Interviewer: What surface does the binder cover? The target is a bacterial ferritin-like domain-containing protein: MKNLDDLLEHEIKDLYSAENQLLKALPKMAKEANDERLIKAFEDHLKQTENHVERLKQVCELLDIKPGGQKCKAMEGLVEEGEGMIDENATPETKDAGLIASAQRVEHYEISGYGTAAHFAERLGHTEAAKLLNETLKEEQAADTKLNELAKRSINKKAE

The starting design is a 77-residue minibinder: SEEEEEEMERIREEVERLTEEADELLEKNPGYFYHFAILFHMADGVMDAIEDGNLELARLYFEAFKEELEEIKRLIS

Computed backbone of the complex, before any changes:
Amino acid sequence: MKNLDDLLEHEIKDLYSAENQLLKALPKMAKEANDERLIKAFEDHLKQTENHVERLKQVCELLDIKPGGQKCKAMEGLVEEGEGMIDENATPETKDAGLIASAQRVEHYEISGYGTAAHFAERLGHTEAAKLLNETLKEEQAADTKLNELAKRSINKKAE
Amino acid sequence: SEEEEEEMERIREEVERLTEEADELLEKNPGYFYHFAILFHMADGVMDAIEDGNLELARLYFEAFKEELEEIKRLIS
Repeated sequence: MKNLDDLLEHEIKDLYSAENQLLKALPKMAKEANDERLIKAFEDHLKQTENHVERLKQVCELLDIKPGGQKCKAMEGLVEEGEGMIDENATPETKDAGLIASAQRVEHYEISGYGTAAHFAERLGHTEAAKLLNETLKEEQAADTKLNELAKRSINKKAE
Repeated sequence: SEEEEEEMERIREEVERLTEEADELLEKNPGYFYHFAILFHMADGVMDAIEDGNLELARLYFEAFKEELEEIKRLIS
């Protein structure tokens, strides 16, 4: 078995766990958010995350990988931090800022994870798997850009 | 084994040292942010594998990490 094939499989299983954990977290974040633009961003990202899980299943089929059986510890920690923000006593604006920050950390993890998986897939010559992984990577980068825009608005509102 | 524990500790120390070097390179070359994000993800893979006692996986991530760092250095030069 090739060294890089083992690393790619490990990354794919990690991402599958991470995306499934995020599927459970995003509805709670949308429910707790106060700003309408933030609520919509979480709801849109939930739909994207559903597609990301299905796309990962396609990658697994191409590579003959069973998607489950591994838990992403990094995402577990990030979700727990976000849940702690929901429970804190804060103004609506402060709560939304915390939710944005939590969501950004999630997006940054996913960007590095999909980037790494795509990198391994490209080096292995798994062209179709790499294409699918890069599609999700682009979507995660766009989500991060949106969260940055929302963060700027939150910061400006506090300064007023 | 004691030999495996010693190897994992050597790997940990080297990843930490190389990651410090990589942080300095990133500060000087911020346009390469995504290359460094991939590199740091590989470093986390090494550390997670060591925490799990999985020396085989730690070795695999460590080799990938070193190869990626050398590629980043070539791109920057």

Designer: Its second and third helices cover a mostly helical patch, including the target's L7, H10, E11 and the stretch from Y109 to R123. All structures and binding outcomes here are computed, with a model scoring the interface in place of measurement. Each mutant is compared with the baseline, the best design so far.

Interviewer: What does Y34H+A64K do to the binder?

Designer: Y34 grazes the target's Q141, and A64 packs against its F120. The mutant is predicted to bind far worse. H34 still grazes Q141, while K64 lies against the target's L4 and L7, near its positive R123. Charge repulsion is plausible, but either edit could be responsible.

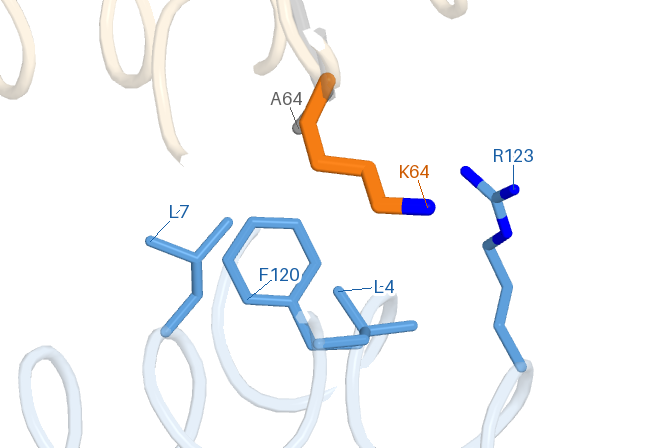
A64K beside target L4, L7, F120 and R123, with the old side chain gray, the new one orange and target residues blue. These views use one predicted model apiece and draw its polar contacts as dashes; a bond that most other predictions lack is treated as absent in the text.

Interviewer: And E68R, where the glutamate hydrogen-bonds to the target's H119?

Designer: Predicted binding is about the same, so the baseline stays. R68 only brushes H119, but the binder's E71 gains a salt bridge to the target's R123, which may compensate.

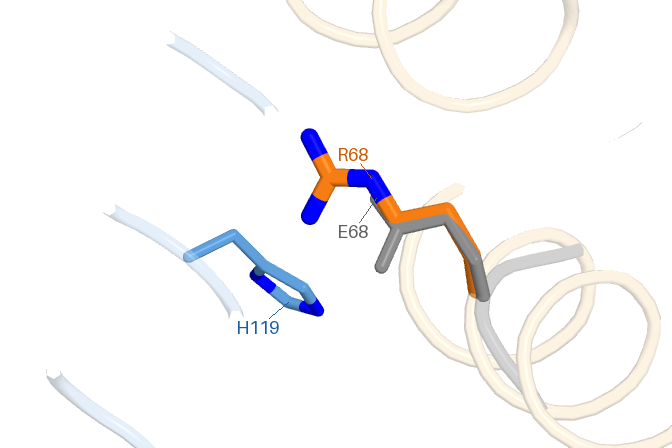
E68R with target H119.

Interviewer: What about F33W, on the second helix?

Designer: F33 has no steady contact with the target. The mutant is a better predicted binder and becomes the baseline. W33 has no steady contact either, so the contacts leave the gain unexplained.

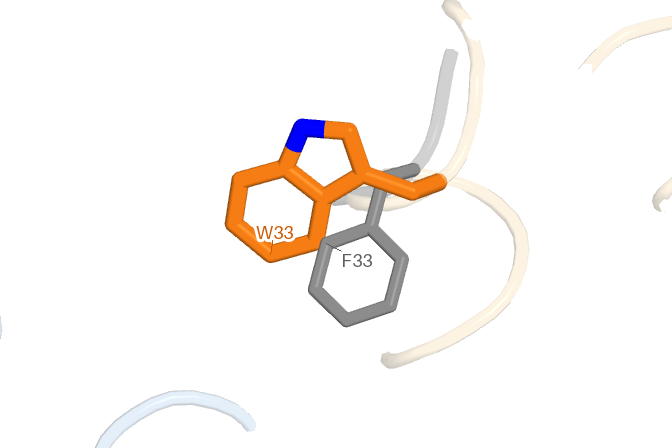
F33W, with no target residue close enough to draw.

Interviewer: And T19V, on the first helix?

Designer: T19 makes no lasting target contact. The score is essentially unchanged, and the edit is not kept. Valine also stays off the interface, which probably explains the indifference.

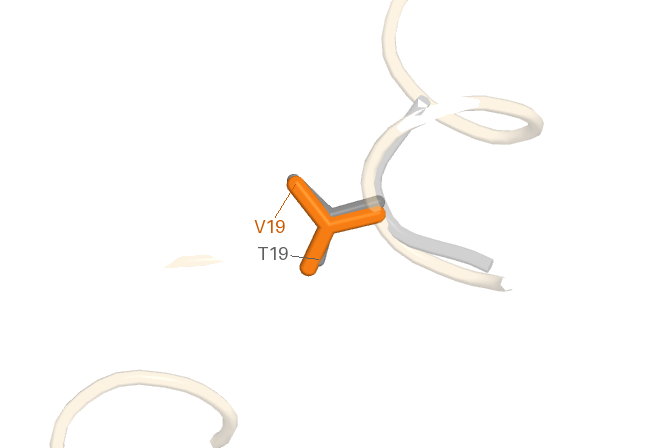
T19V, with no target residue near enough to show.

Interviewer: How does L60K+Y61R fare?

Designer: L60 rests on the target's N3 and L7. Y61 packs on L7, H10 and E11, hydrogen-bonding to the latter two. This mutant is far inferior by the score, and the model cannot place it reliably. Two positive side chains probably make poor partners for the nonpolar L7, though their effects cannot be separated.

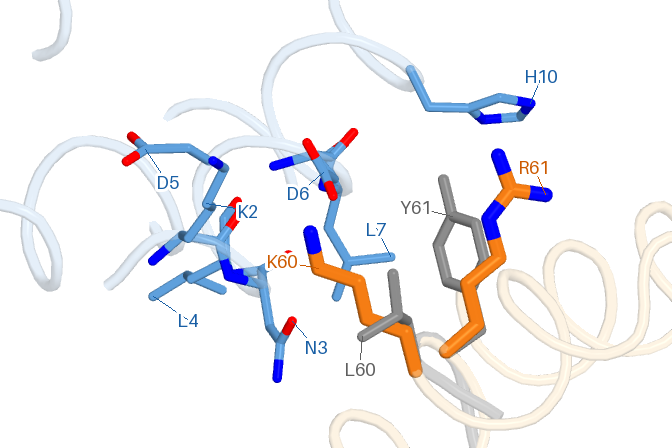
L60K+Y61R laid onto the baseline's pose, near target N3, L7 and H10.

Interviewer: What happens with L57H?

Designer: L57 lies against the target's H10. The mutant is predicted to bind worse. H57 holds no steady contact, suggesting that leucine's nonpolar surface suits that ring better than another histidine does.

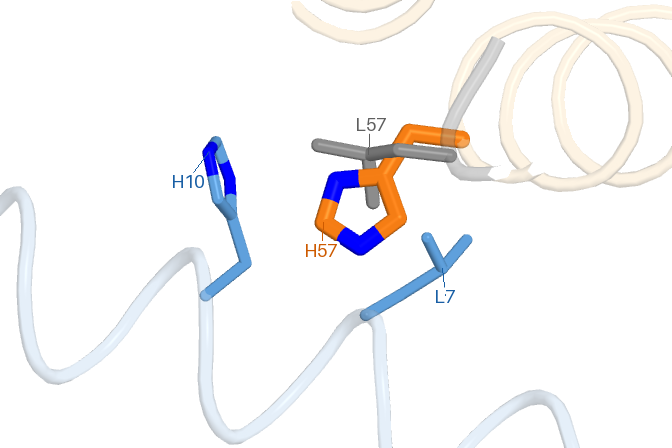
L57H with target L7 and H10.

Interviewer: And Y34L+G45Q?

Designer: In this baseline Y34 packs on the target's L137, while G45 has no stable contact. The pair is superior by the score and is carried forward. L34 lightly touches the target's I111, L137 and Q141, and Q45 hydrogen-bonds to its E11. The binder's W33, H41 and Y61 also gain packing on I111, E11 and F120, respectively. The helices may seat more snugly, but neither edit can be credited alone.

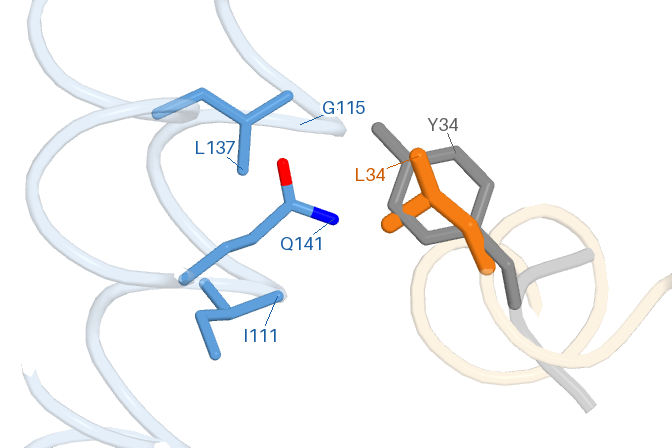
Y34L among target I111, G115, L137 and Q141.

Interviewer: What does L34H do, given leucine's light contacts with those three target residues?

Designer: It makes a much poorer predicted binder. H34 only skims Q141, and the binder's W33 loses its packing on I111. This corner seems to prefer a nonpolar side chain, so histidine may also have hurt the earlier Y34H+A64K.

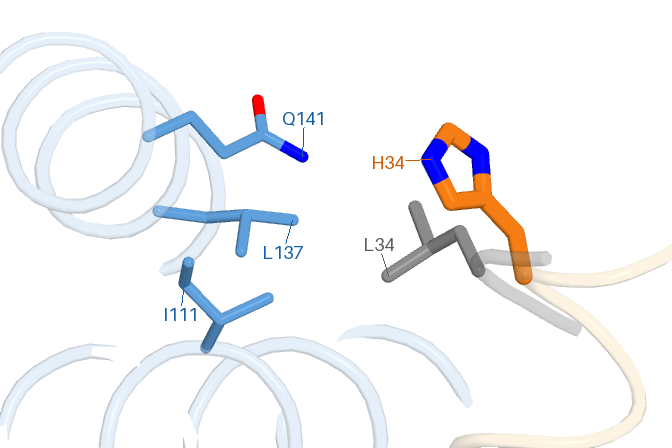
L34H with target I111, L137 and Q141.

Interviewer: How about W33F+I38S+L60V?

Designer: W33 now packs on the target's I111 and Q141, I38 on G115 and T116, and L60 on N3 and L7. Predicted binding is far worse, with no dependable placement on the target. All three side chains shrink, probably removing nonpolar packing across the patch.

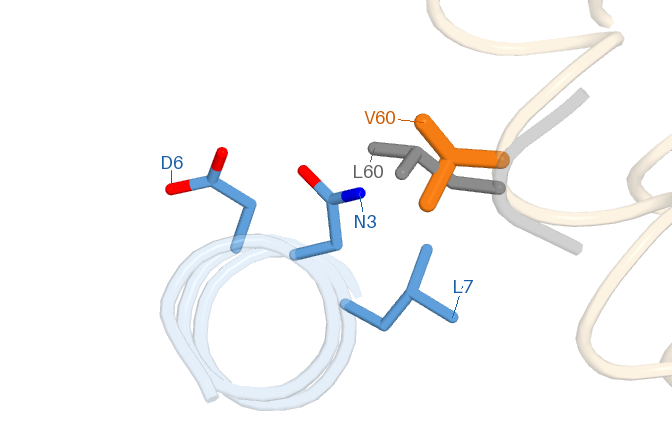
L60V near target N3, D6 and L7.

Interviewer: And I38T+M42S+Y61T?

Designer: I38 covers the target's G115 and T116, and M42 its T116 and F120. Y61 spans L7, H10, E11 and F120. By the score, the mutant is greatly inferior, and its pose is uncertain. Short polar side chains likely cannot fill the space these three occupy.

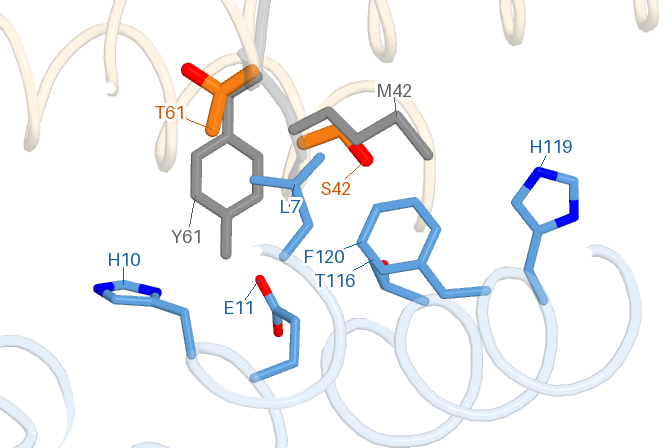
Y61T and M42S laid onto the baseline's pose, near target L7, H10, E11, T116 and F120.

Interviewer: What comes of A37L+L60I+Y61F?

Designer: A37 just reaches the target's S112, L60 sits on N3 and L7, and Y61 hydrogen-bonds to H10 and E11. The mutant is predicted to bind much worse, and no trustworthy pose emerges. Crowding at 37, altered branching at 60 and the missing hydroxyl at 61 are all possible causes.

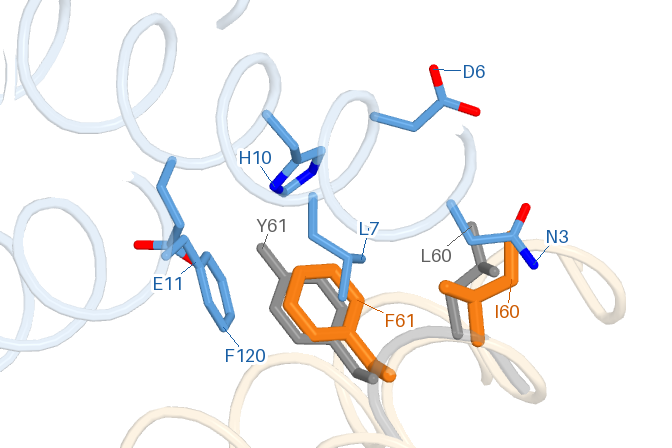
Y61F and L60I near target N3, L7, H10, E11 and F120.

Interviewer: What about L26K+E27A+E68Q?

Designer: L26 and E27, on the first helix, have no steady target contacts, while E68 hydrogen-bonds to the target's H119. This is a better predicted binder, and all three edits enter the baseline. K26 and A27 remain off the interface, and Q68 merely brushes H119, so contacts do not explain it. The binder's less negative charge might matter, but that is speculation.

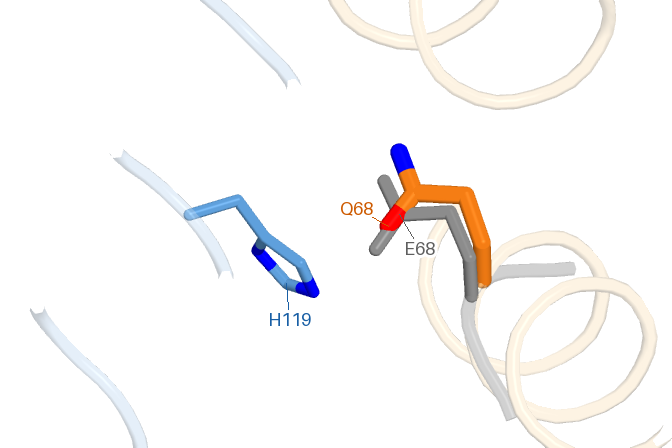
E68Q with target H119.

Interviewer: And I38T+H41F+D52R?

Designer: I38 packs on the target's G115 and T116. H41 hydrogen-bonds to E11 and S112 and also packs on Y109 and T116. D52 forms a salt bridge with K73. The mutant is far inferior by the score. T38 keeps only G115, F41 packs without hydrogen bonds, and R52 puts a positive charge beside K73. The binder's W33 also loses Q141. Any of these could contribute.

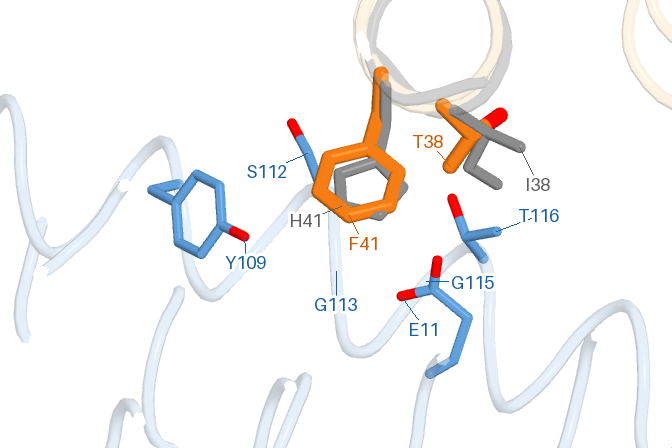
H41F and I38T near target E11, Y109, S112, G115 and T116.

Interviewer: How does Q45I+Y61F+E67V turn out?

Designer: In this baseline Q45 only grazes the target's H10, E11, D14 and Y109. Y61 has its two hydrogen bonds, and E67 a salt bridge to the target's R123. The result is a far poorer predicted binder. F61 keeps the packing without the bonds, I45 skims H10 and E11, and V67 hardly reaches R123. The binder's H41 loses packing on E11, and M42 on T116. Nonpolar replacements seem ill suited to these polar partners.

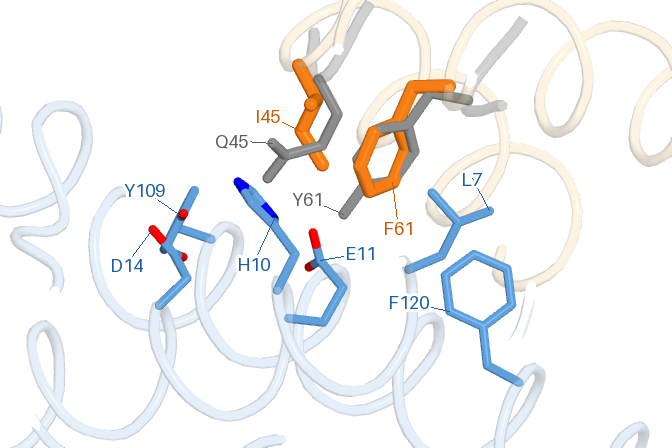
Y61F and Q45I near target L7, H10, E11, D14, Y109 and F120.

Interviewer: What about E67V alone, at that salt bridge with R123?

Designer: It is predicted to bind worse, though by less than the triple. V67 makes only glancing contact with R123, so the lost charge pairing is the likely cost.

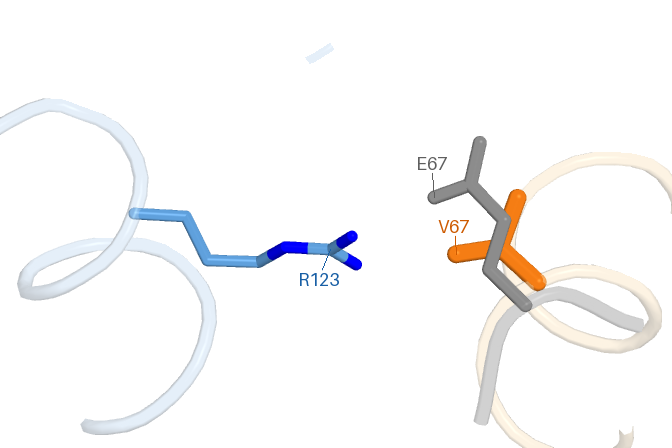
E67V with target R123.

Interviewer: And H41F+M42H?

Designer: H41 hydrogen-bonds to the target's E11 and S112, while M42 lies on T116 and F120. The mutant is markedly inferior by the score, with no convincing pose. Phenylalanine cannot make those bonds, and histidine may fit F120 less well than flexible, nonpolar methionine, but neither edit is isolated.

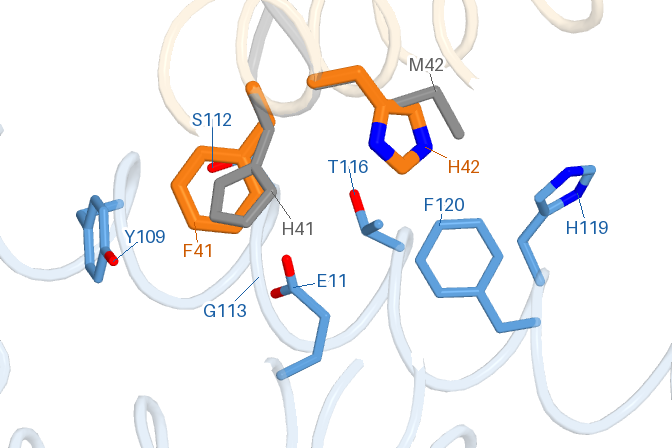
H41F+M42H laid onto the baseline's pose, near target E11, S112, T116 and F120.

Interviewer: What does Y61F do by itself?

Designer: Y61 packs on the target's L7, H10, E11 and F120, with hydrogen bonds to H10 and E11. The mutant is a poorer predicted binder. F61 retains all that packing but neither bond, which points to the hydroxyl as useful in its own right.

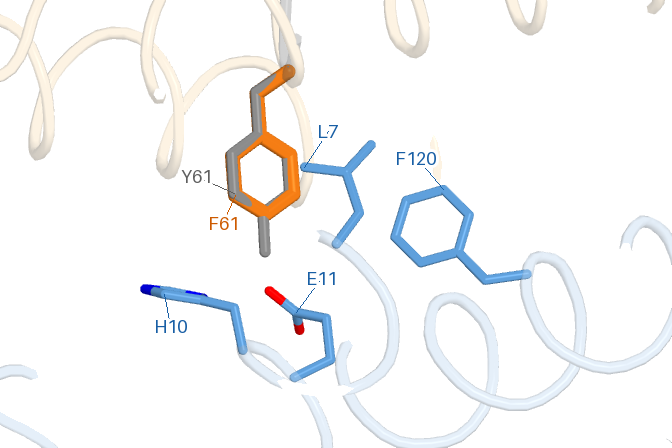
Y61F with target L7, H10, E11 and F120.

Interviewer: Which design comes out best overall?

Designer: The one carrying L26K+E27A+F33W+Y34L+G45Q+E68Q. It is predicted to bind far better than the start, with a confidently modelled interface. Its sequence is: SEEEEEEMERIREEVERLTEEADELKAKNPGYWLHFAILFHMADQVMDAIEDGNLELARLYFEAFKEQLEEIKRLIS

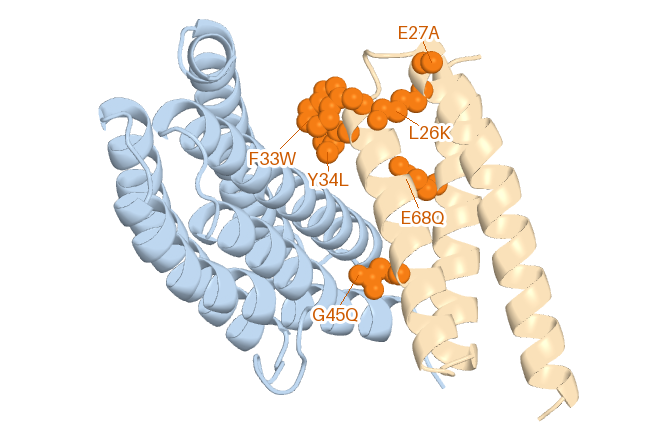
The final complex, with the target pale blue, the binder pale orange and side chains that differ from the start as orange spheres.

Interviewer: So what does this target want from a binder?

Designer: The predictions favor nonpolar packing combined with well-placed polar groups. Single edits support the binder's tyrosine at 61, reaching the target's H10 and E11, and glutamate at 67, facing R123. They also favor leucine over histidine at 34 and 57, and tryptophan over phenylalanine at 33, which ends up against the target's I111 and Q141.

The evidence elsewhere comes from combined edits and is less certain. It favors the binder's nonpolar I38, M42 and L60 over the target's G115, T116, F120 and L7, and a small A64 against F120. It also favors hydrogen-bonding H41 at the target's E11 and S112, polar Q45 near E11, and acidic D52 opposite K73.

The predictions argue against shrinking the packing residues, removing hydrogen-bonding groups around the target's E11, and placing positive charges at binder positions 52 or 64, beside the target's K73 and R123.